# Mutating a minibinder against a DUF4406 domain-containing protein

The target was a DUF4406 domain-containing protein from Gammaproteobacteria.

Target sequence: MASFTIYGRHDKARGGNQNDRGGIGLKKIYIAGPMTGLPEFNKPQFFKAEFKLKCENYTVLNPAILPDGLEHHEYMEICLPMVRVSDAVYMLKGWERSRGANMEHDYAMDIGLEVIYEC

Starting binder: SKEEERAGKEAWEEALGDMLDLAVEKDIPTPEDLEKLKRMFDEAFAEPEFAEMKRFVEDFLATIFAILAKKQAQ

The two are predicted to dock like this:
């Protein structure tokens, strides 16, 4: 009885459409884009995007840091949860031709994340 | 192949040049962020077949650290 009064956090986010921006937390953003068939698996563009987004004070989730050699479904099993915990996704040029990036884009749209497109 | 290596080098040179321009313009990110980026590159290019690309990235990072050190000395 008395212990829950000591440990209580009375504020819980309700399910729904409310964006929770704390005054101390940075907005989280996931980078999505094509990798297969591009020079260096397009890692230069992912790290460039991470650098830019860090300069804009985002917490960046970058799939390009993952080890090479995983199968596609293994990357998706890791990366879809990364999308889910983000506040936004940043879509690199050429994402429309990437199966994985399209899956991440569709998931972000389905769960109501902000979607930002590289110009 | 040589074509793939050339395309990879050009892609990295373009991205690193853009990051250098941003770092100089903004004095951002912090030296700690650059150390994290260096560690990421070291891990990504650890295998011997990436030795030339790793050297290029190391030269880029050394340039960035030198610029930041000059700004801190002023």
């Amino acid at each position: 009885m008395a212990s829950f009064t000591i440990y209580g956090r009375h504020d819980k986010a309700r399910g729904g459409n409310q964006n929770d921006r704390g005054g101390i937390g940075l907005k989280k953003i996931y980078i999505a884009g094509p990798m297969t068939g591009l020079p260096e698996f397009n890692k230069p563009q992912f790290f460039k995007a991470e650098f830019k987004l860090k300069c804009e004070n985002y917490t960046v989730l970058n799939p390009a840091i993952l080890p090479d050699g995983l199968e596609h479904h293994e990357y998706m099993e890791i990366c879809l949860p990364m999308v889910r915990v983000s506040d936004a996704v940043y879509m690199l040029k050429g994402w429309e031709r990437s199966r994985g990036a399209n899956m991440e884009h569709d998931y972000a749209m389905d769960i109501g994340l902000e979607v930002i497109y590289e110009c | 192949s040589k074509e793939e290596e050339r395309a990879g080098k050009e892609a990295w040179e373009e991205a690193l040049g853009d990051m250098l321009d941003l770092a100089v313009e903004k004095d951002i990110p912090t030296p700690e962020d650059l150390e994290k980026l260096k560690r990421m590159f070291d891990e990504a290019f650890a295998e011997p077949e990436f030795a030339e690309m790793k050297r290029f990235v190391e030269d880029f990072l050394a340039t960035i650290f030198a610029i930041l050190a000059k700004k801190q000395a002023q």

All structures and changes in binding described here were predicted by computer, not measured in the laboratory.

## Step 1: A23P

Ala23, in the binder's first helix, rested against the target's Phe51. Replacing it with proline was predicted to destabilize the complex severely, and no reliable binding pose emerged. Proline cannot donate a backbone hydrogen bond, so it probably distorted the helix where it met the target. The starting design remained the running best.

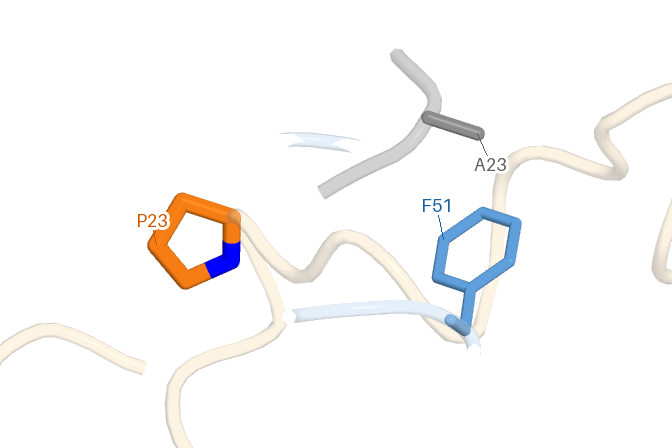
A23P superimposed on the earlier pose beside target Phe51, with the old side chain gray, the new one orange and target residues blue. In every panel, a dashed line is a polar contact in that particular model; a bond that most other predictions lack is treated as absent in the text.

## Step 2: A15E/L22V/P29R

In helix 1, Ala15 touched the target's Pro44, and Leu22 lay against its Phe51 and Lys52. Pro29, in a binder loop, had no consistent contact. Computed binding went down sharply, and the variant was dropped. The model could not place it with confidence. Glutamate may have crowded a snug site, and valine is shorter than leucine and less suited to helices, but the three effects could not be separated.

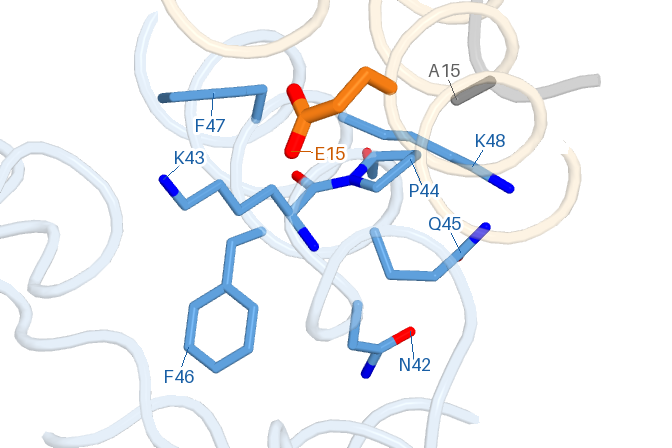
A15E overlaid on the earlier pose, with target residues Asn42 to Lys48.

## Step 3: D18Q

Asp18, in helix 1, formed a salt bridge with the target's Lys48. Glutamine in its place was predicted to be very harmful and was rejected. No dependable pose remained. Glutamine can form hydrogen bonds but carries no charge, which suggests that the attraction to lysine mattered.

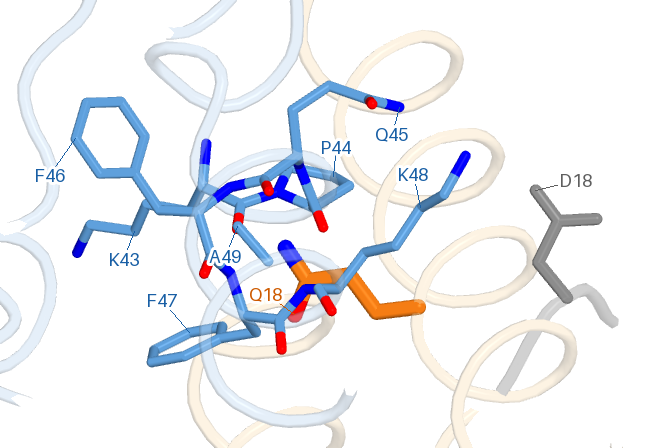
D18Q overlaid on the earlier pose, with target residues Lys43 to Ala49.

## Step 4: A44I

Ala44, in the binder's second helix, had no lasting contact with the target. Isoleucine here was predicted to stabilize the complex, giving a new running best. Ile44 reached the target's Phe47, as did the binder's Met19, while Pro29 gained contacts with the target's Lys54 and Cys55. The larger nonpolar side chain probably covered aromatic surface beyond alanine's reach.

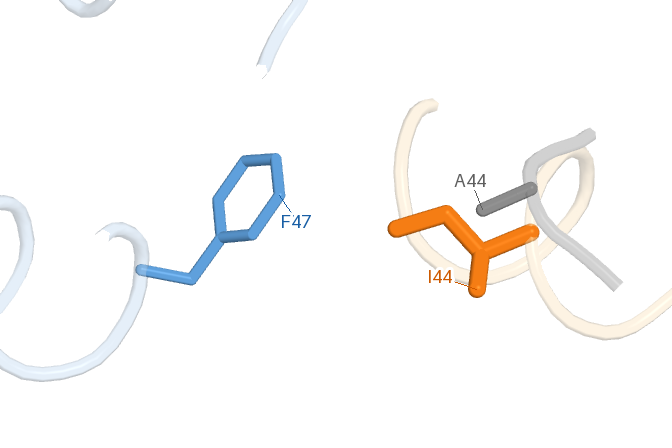
A44I beside target Phe47.

## Step 5: W12K

Trp12, in helix 1, spanned the target's Glu40, Lys43, Pro44 and Phe47. With lysine there, computed binding went down steeply, so tryptophan stayed. The variant had no credible pose. Although lysine might pair with Glu40, its slender, charged side chain presumably could not replace the broad indole ring.

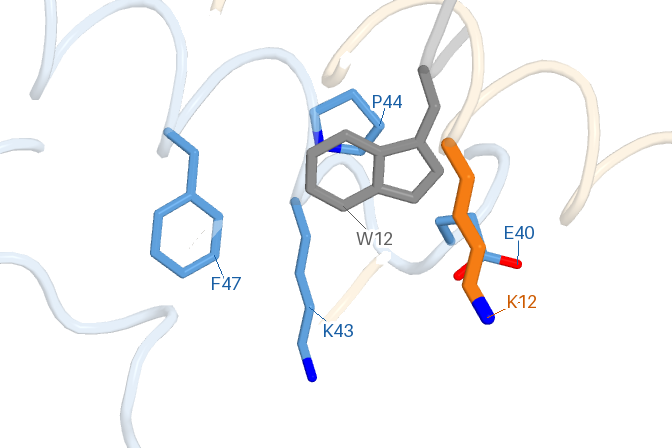
W12K overlaid on the earlier pose, with target Glu40, Lys43, Pro44 and Phe47.

## Step 6: A15D/D27L

Ala15 now lay against the target's Pro44 and Lys48, while Asp27, in the binder's loop, only grazed target Cys55. The pair was predicted to destabilize the complex greatly and was discarded. Its placement on the target was uncertain. As in step 2, an acidic side chain may have fitted poorly against Pro44, although neither step changed position 15 alone.

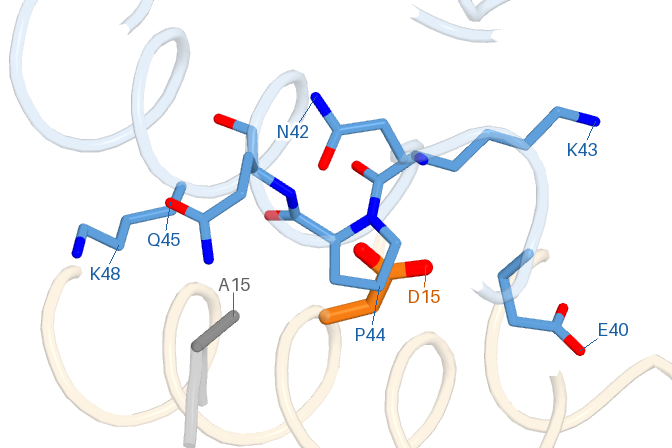
A15D overlaid on the earlier pose, with target residues including Pro44 and Lys48.

## Step 7: E58D

Glu58, in the binder's third helix, made no regular contact with the target. Shortening it to aspartate, which kept the charge, was predicted to be helpful, and the mutation joined A44I in the running best. Asp58 also stayed clear of the target, and Ala15 lost its contact with target Lys48. The contacts did not explain the gain.

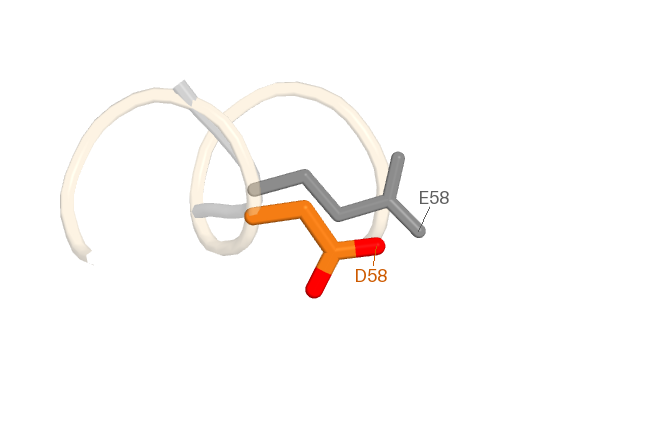
E58D, with no target residue near enough to show.

## Step 8: A51E

The binder's Ala51, in helix 3, also lay outside the interface. Computed binding went down when it became glutamate, and alanine was retained. Glu51 formed no consistent contact either, leaving the cause unclear.

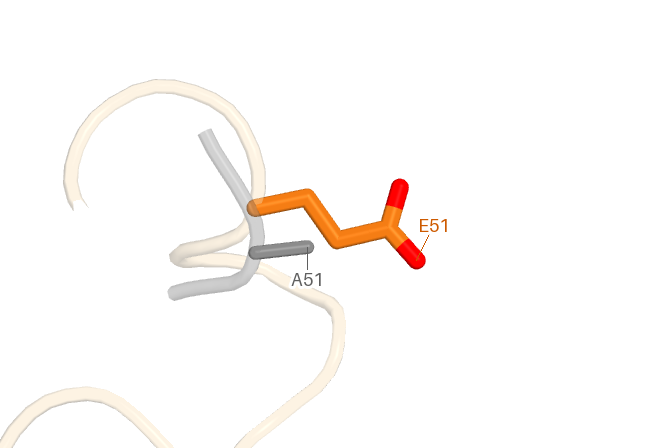
A51E, with no target residue in drawing range.

## Step 9: E13K/D21E/P31E

Glu13 and Asp21 sat in helix 1 and Pro31 in helix 2, none in steady contact with the target. Together, the mutations were predicted to stabilize the complex, and all three were carried forward. The new residues likewise made no steady contact. Altered surface charge or helix stability could have contributed, but no single mutation could be credited.

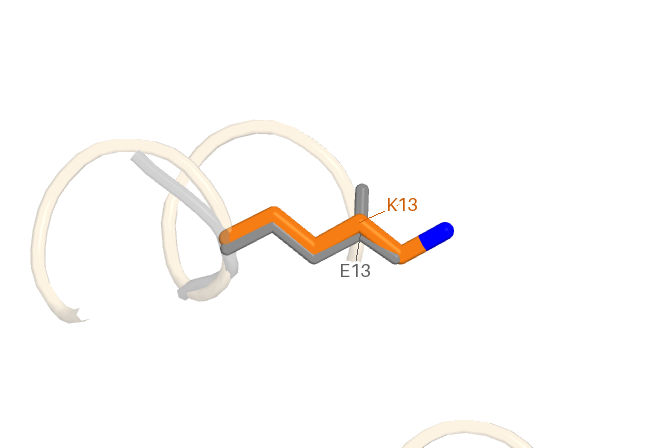
E13K, with no target residue close by.

## Step 10: P29W/M40L

Pro29 by now nestled against the target's Phe51, Lys54 and Cys55, and Met40, in helix 2, touched its Phe47 and Ile65. This combination was predicted to be highly harmful and was not kept. The model found no convincing arrangement of the two proteins. Tryptophan may have overfilled the site or loosened the loop, or branched leucine may have fitted less well than flexible methionine.

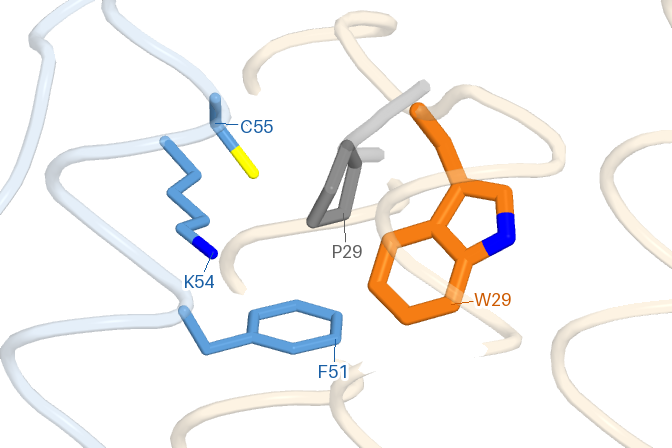
P29W overlaid on the earlier pose, with target Phe51, Lys54 and Cys55.

## Step 11: A7F/W12H/M19T

All three mutations fell on helix 1. Ala7 touched the target's Pro39, Trp12 covered its Glu40, Lys43, Pro44 and Phe47, and Met19 met its Lys48 and Phe51. Computed binding went down drastically, leaving the running best unchanged. No trustworthy pose was obtained. Histidine, like the earlier lysine, offers less nonpolar surface than tryptophan, but a bulky Phe7 or a short Thr19 could also have been responsible.

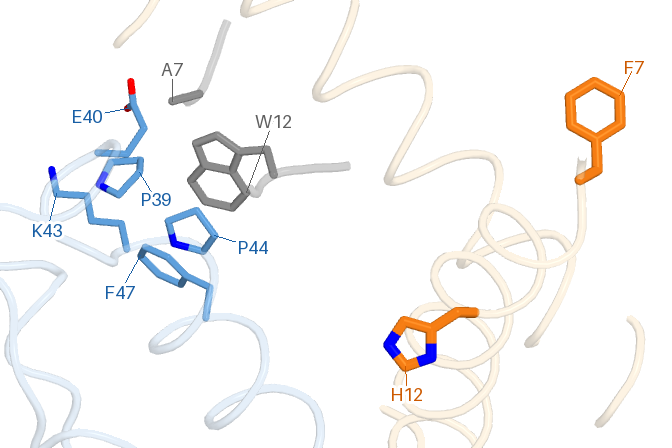
W12H and A7F overlaid on the earlier pose, with target Pro39, Glu40, Lys43, Pro44 and Phe47.

## Step 12: A51E

Ala51, still without a target contact, was changed to glutamate in the design that now carried E13K/D21E/P31E. The mutation was predicted to destabilize the complex, this time by a large margin, and was again rejected. Glu51 remained off the interface, yet the binder's Pro29 lost target Phe51 and Lys54, and its Asp33 also lost that lysine. The effect therefore seemed indirect.

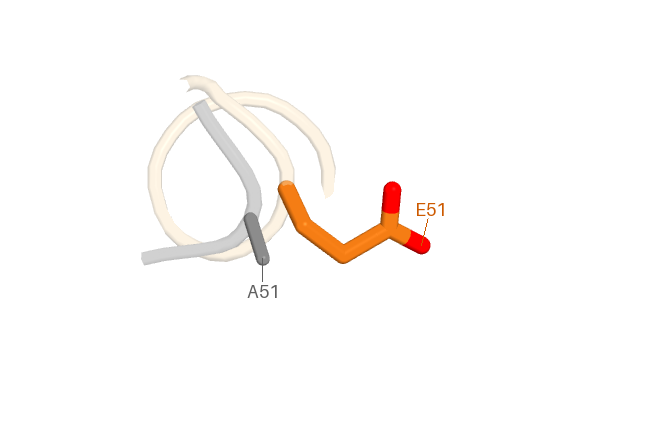
A51E with the two designs superimposed and no target residue near enough to show.

## Step 13: E52L/F56R

Neither Glu52 nor Phe56, both in helix 3, had a persistent target contact. Computed binding went up markedly, and the variant became the running best.

The new side chains did not engage the target either, but the binder shifted its pose. The target's Glu40 gained a hydrogen bond from Trp12, packing from Phe50 and a salt bridge from the binder's Lys54. Meanwhile, Pro29 left the target's Phe51, Lys54 and Cys55. The gain plausibly came from the closer engagement of Glu40, though which mutation prompted the shift was unknown.

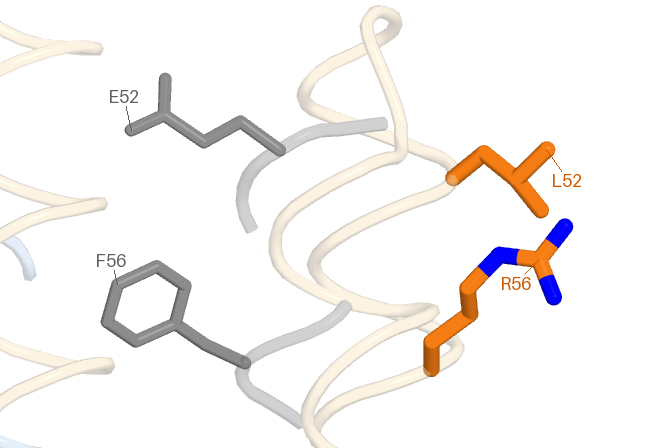
E52L/F56R with the two designs superimposed and no target residue in drawing range.

## Step 14: I64H/F65I

In helix 3, Ile64 touched the target's Phe51, and Phe65 lay across its Glu50, Phe51 and Lys54. Changing both was predicted to be very harmful, so the originals stayed. Neither replacement held on to the target, and the pose moved. The binder's Leu37 reached Phe51, but the interactions just gained at Glu40 disappeared. A more polar residue at 64 and a smaller one at 65 probably covered Phe51 poorly, with consequences across the interface.

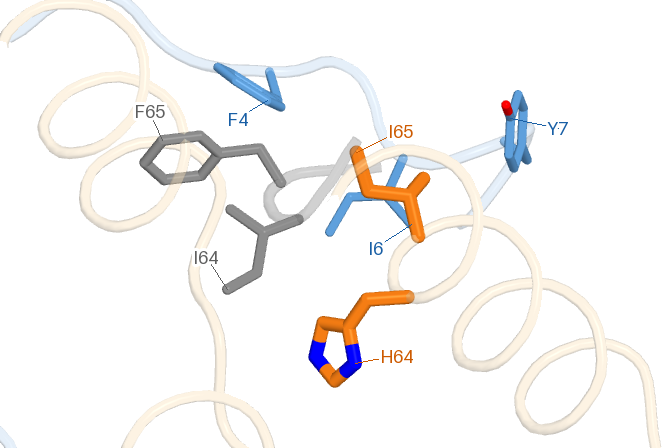
F65I and I64H with the two designs superimposed, showing target Phe4, Ile6 and Tyr7.

## Step 15: M19R/I64Y

Met19 contacted the target's Lys48 and Phe51, and Ile64 met the same phenylalanine from helix 3. The double mutation was predicted to destabilize the complex strongly and was set aside. It yielded no well-defined pose. Arginine would bring positive charge near Lys48, and tyrosine would add bulk and a hydroxyl group. Both positions may need nonpolar, aliphatic side chains, consistent with steps 11 and 14, although neither was tested alone.

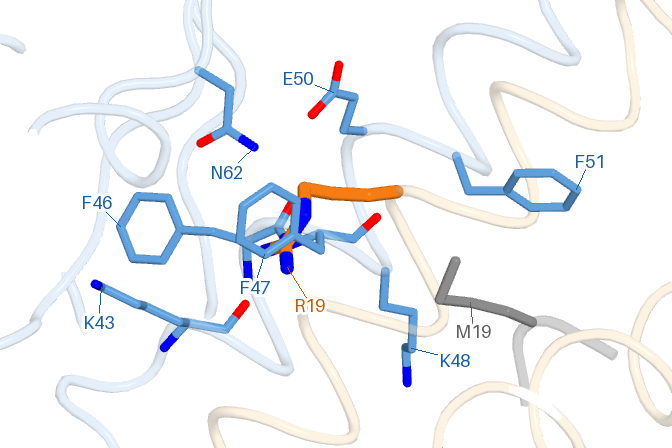
M19R overlaid on the earlier pose, with target residues including Phe47, Lys48 and Phe51.

## Step 16: A23S/A73G

Ala23 still rested on the target's Phe51, while Ala73, near the end of helix 3, just brushed its Arg21. The pair was predicted to be harmless but brought no clear gain, so the running best stood. Ser23 kept the Phe51 contact, Gly73 made none, and Ala15 lost a contact it had regained with target Lys48. Unlike proline, serine apparently preserved the helix and fitted the space.

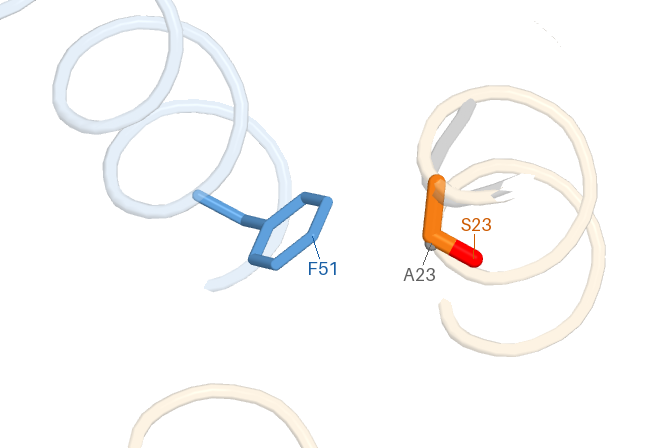
A23S beside target Phe51.

## The final design

The best design overall came from step 13 and carried E13K/D21E/P31E/A44I/E52L/F56R/E58D. Its interface was modelled with confidence, and its computed binding was far above that of the starting design.

Final binder: SKEEERAGKEAWKEALGDMLELAVEKDIPTEEDLEKLKRMFDEIFAEPEFALMKRRVDDFLATIFAILAKKQAQ

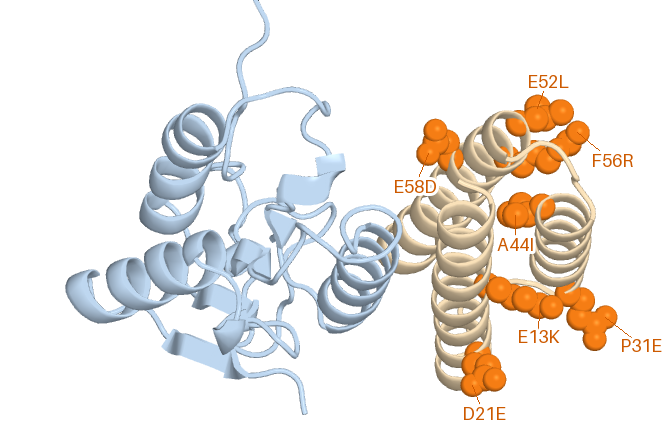
The final complex, with the target pale blue, the binder pale orange and side chains that differ from the start as orange spheres.

## What this target wants from a binder

The predictions favored nonpolar cover for the target's Phe51, supplied by Met19, Leu22 and Ala23 in helix 1 and by Ile64, Phe65 and Leu68 in helix 3. Leu61 covered the target's Phe47. Near its Pro39 and Pro44, the favored design had small alanines at 7, 11 and 15 and a large aromatic residue, Trp12.

Polar partners completed the modelled interface. The binder's Asp18 paired with target Lys48, its Lys54 and Trp12 bonded to target Glu40 with Phe50 alongside, and its Gln72 hydrogen-bonded to target Asn57 and the backbone of target Lys54.

The clearest changes to avoid, each predicted to be harmful on its own, were proline at 23, neutral glutamine at 18, lysine at 12 and glutamate at 51. Evidence from combined mutations also argued, less firmly, against acids at 15 and against polar or charged residues at 19 and 64. None of the retained mutations, even Ile44, held a steady target contact in the final model. The predictions thus favored preserving the contact residues while varying the positions around them.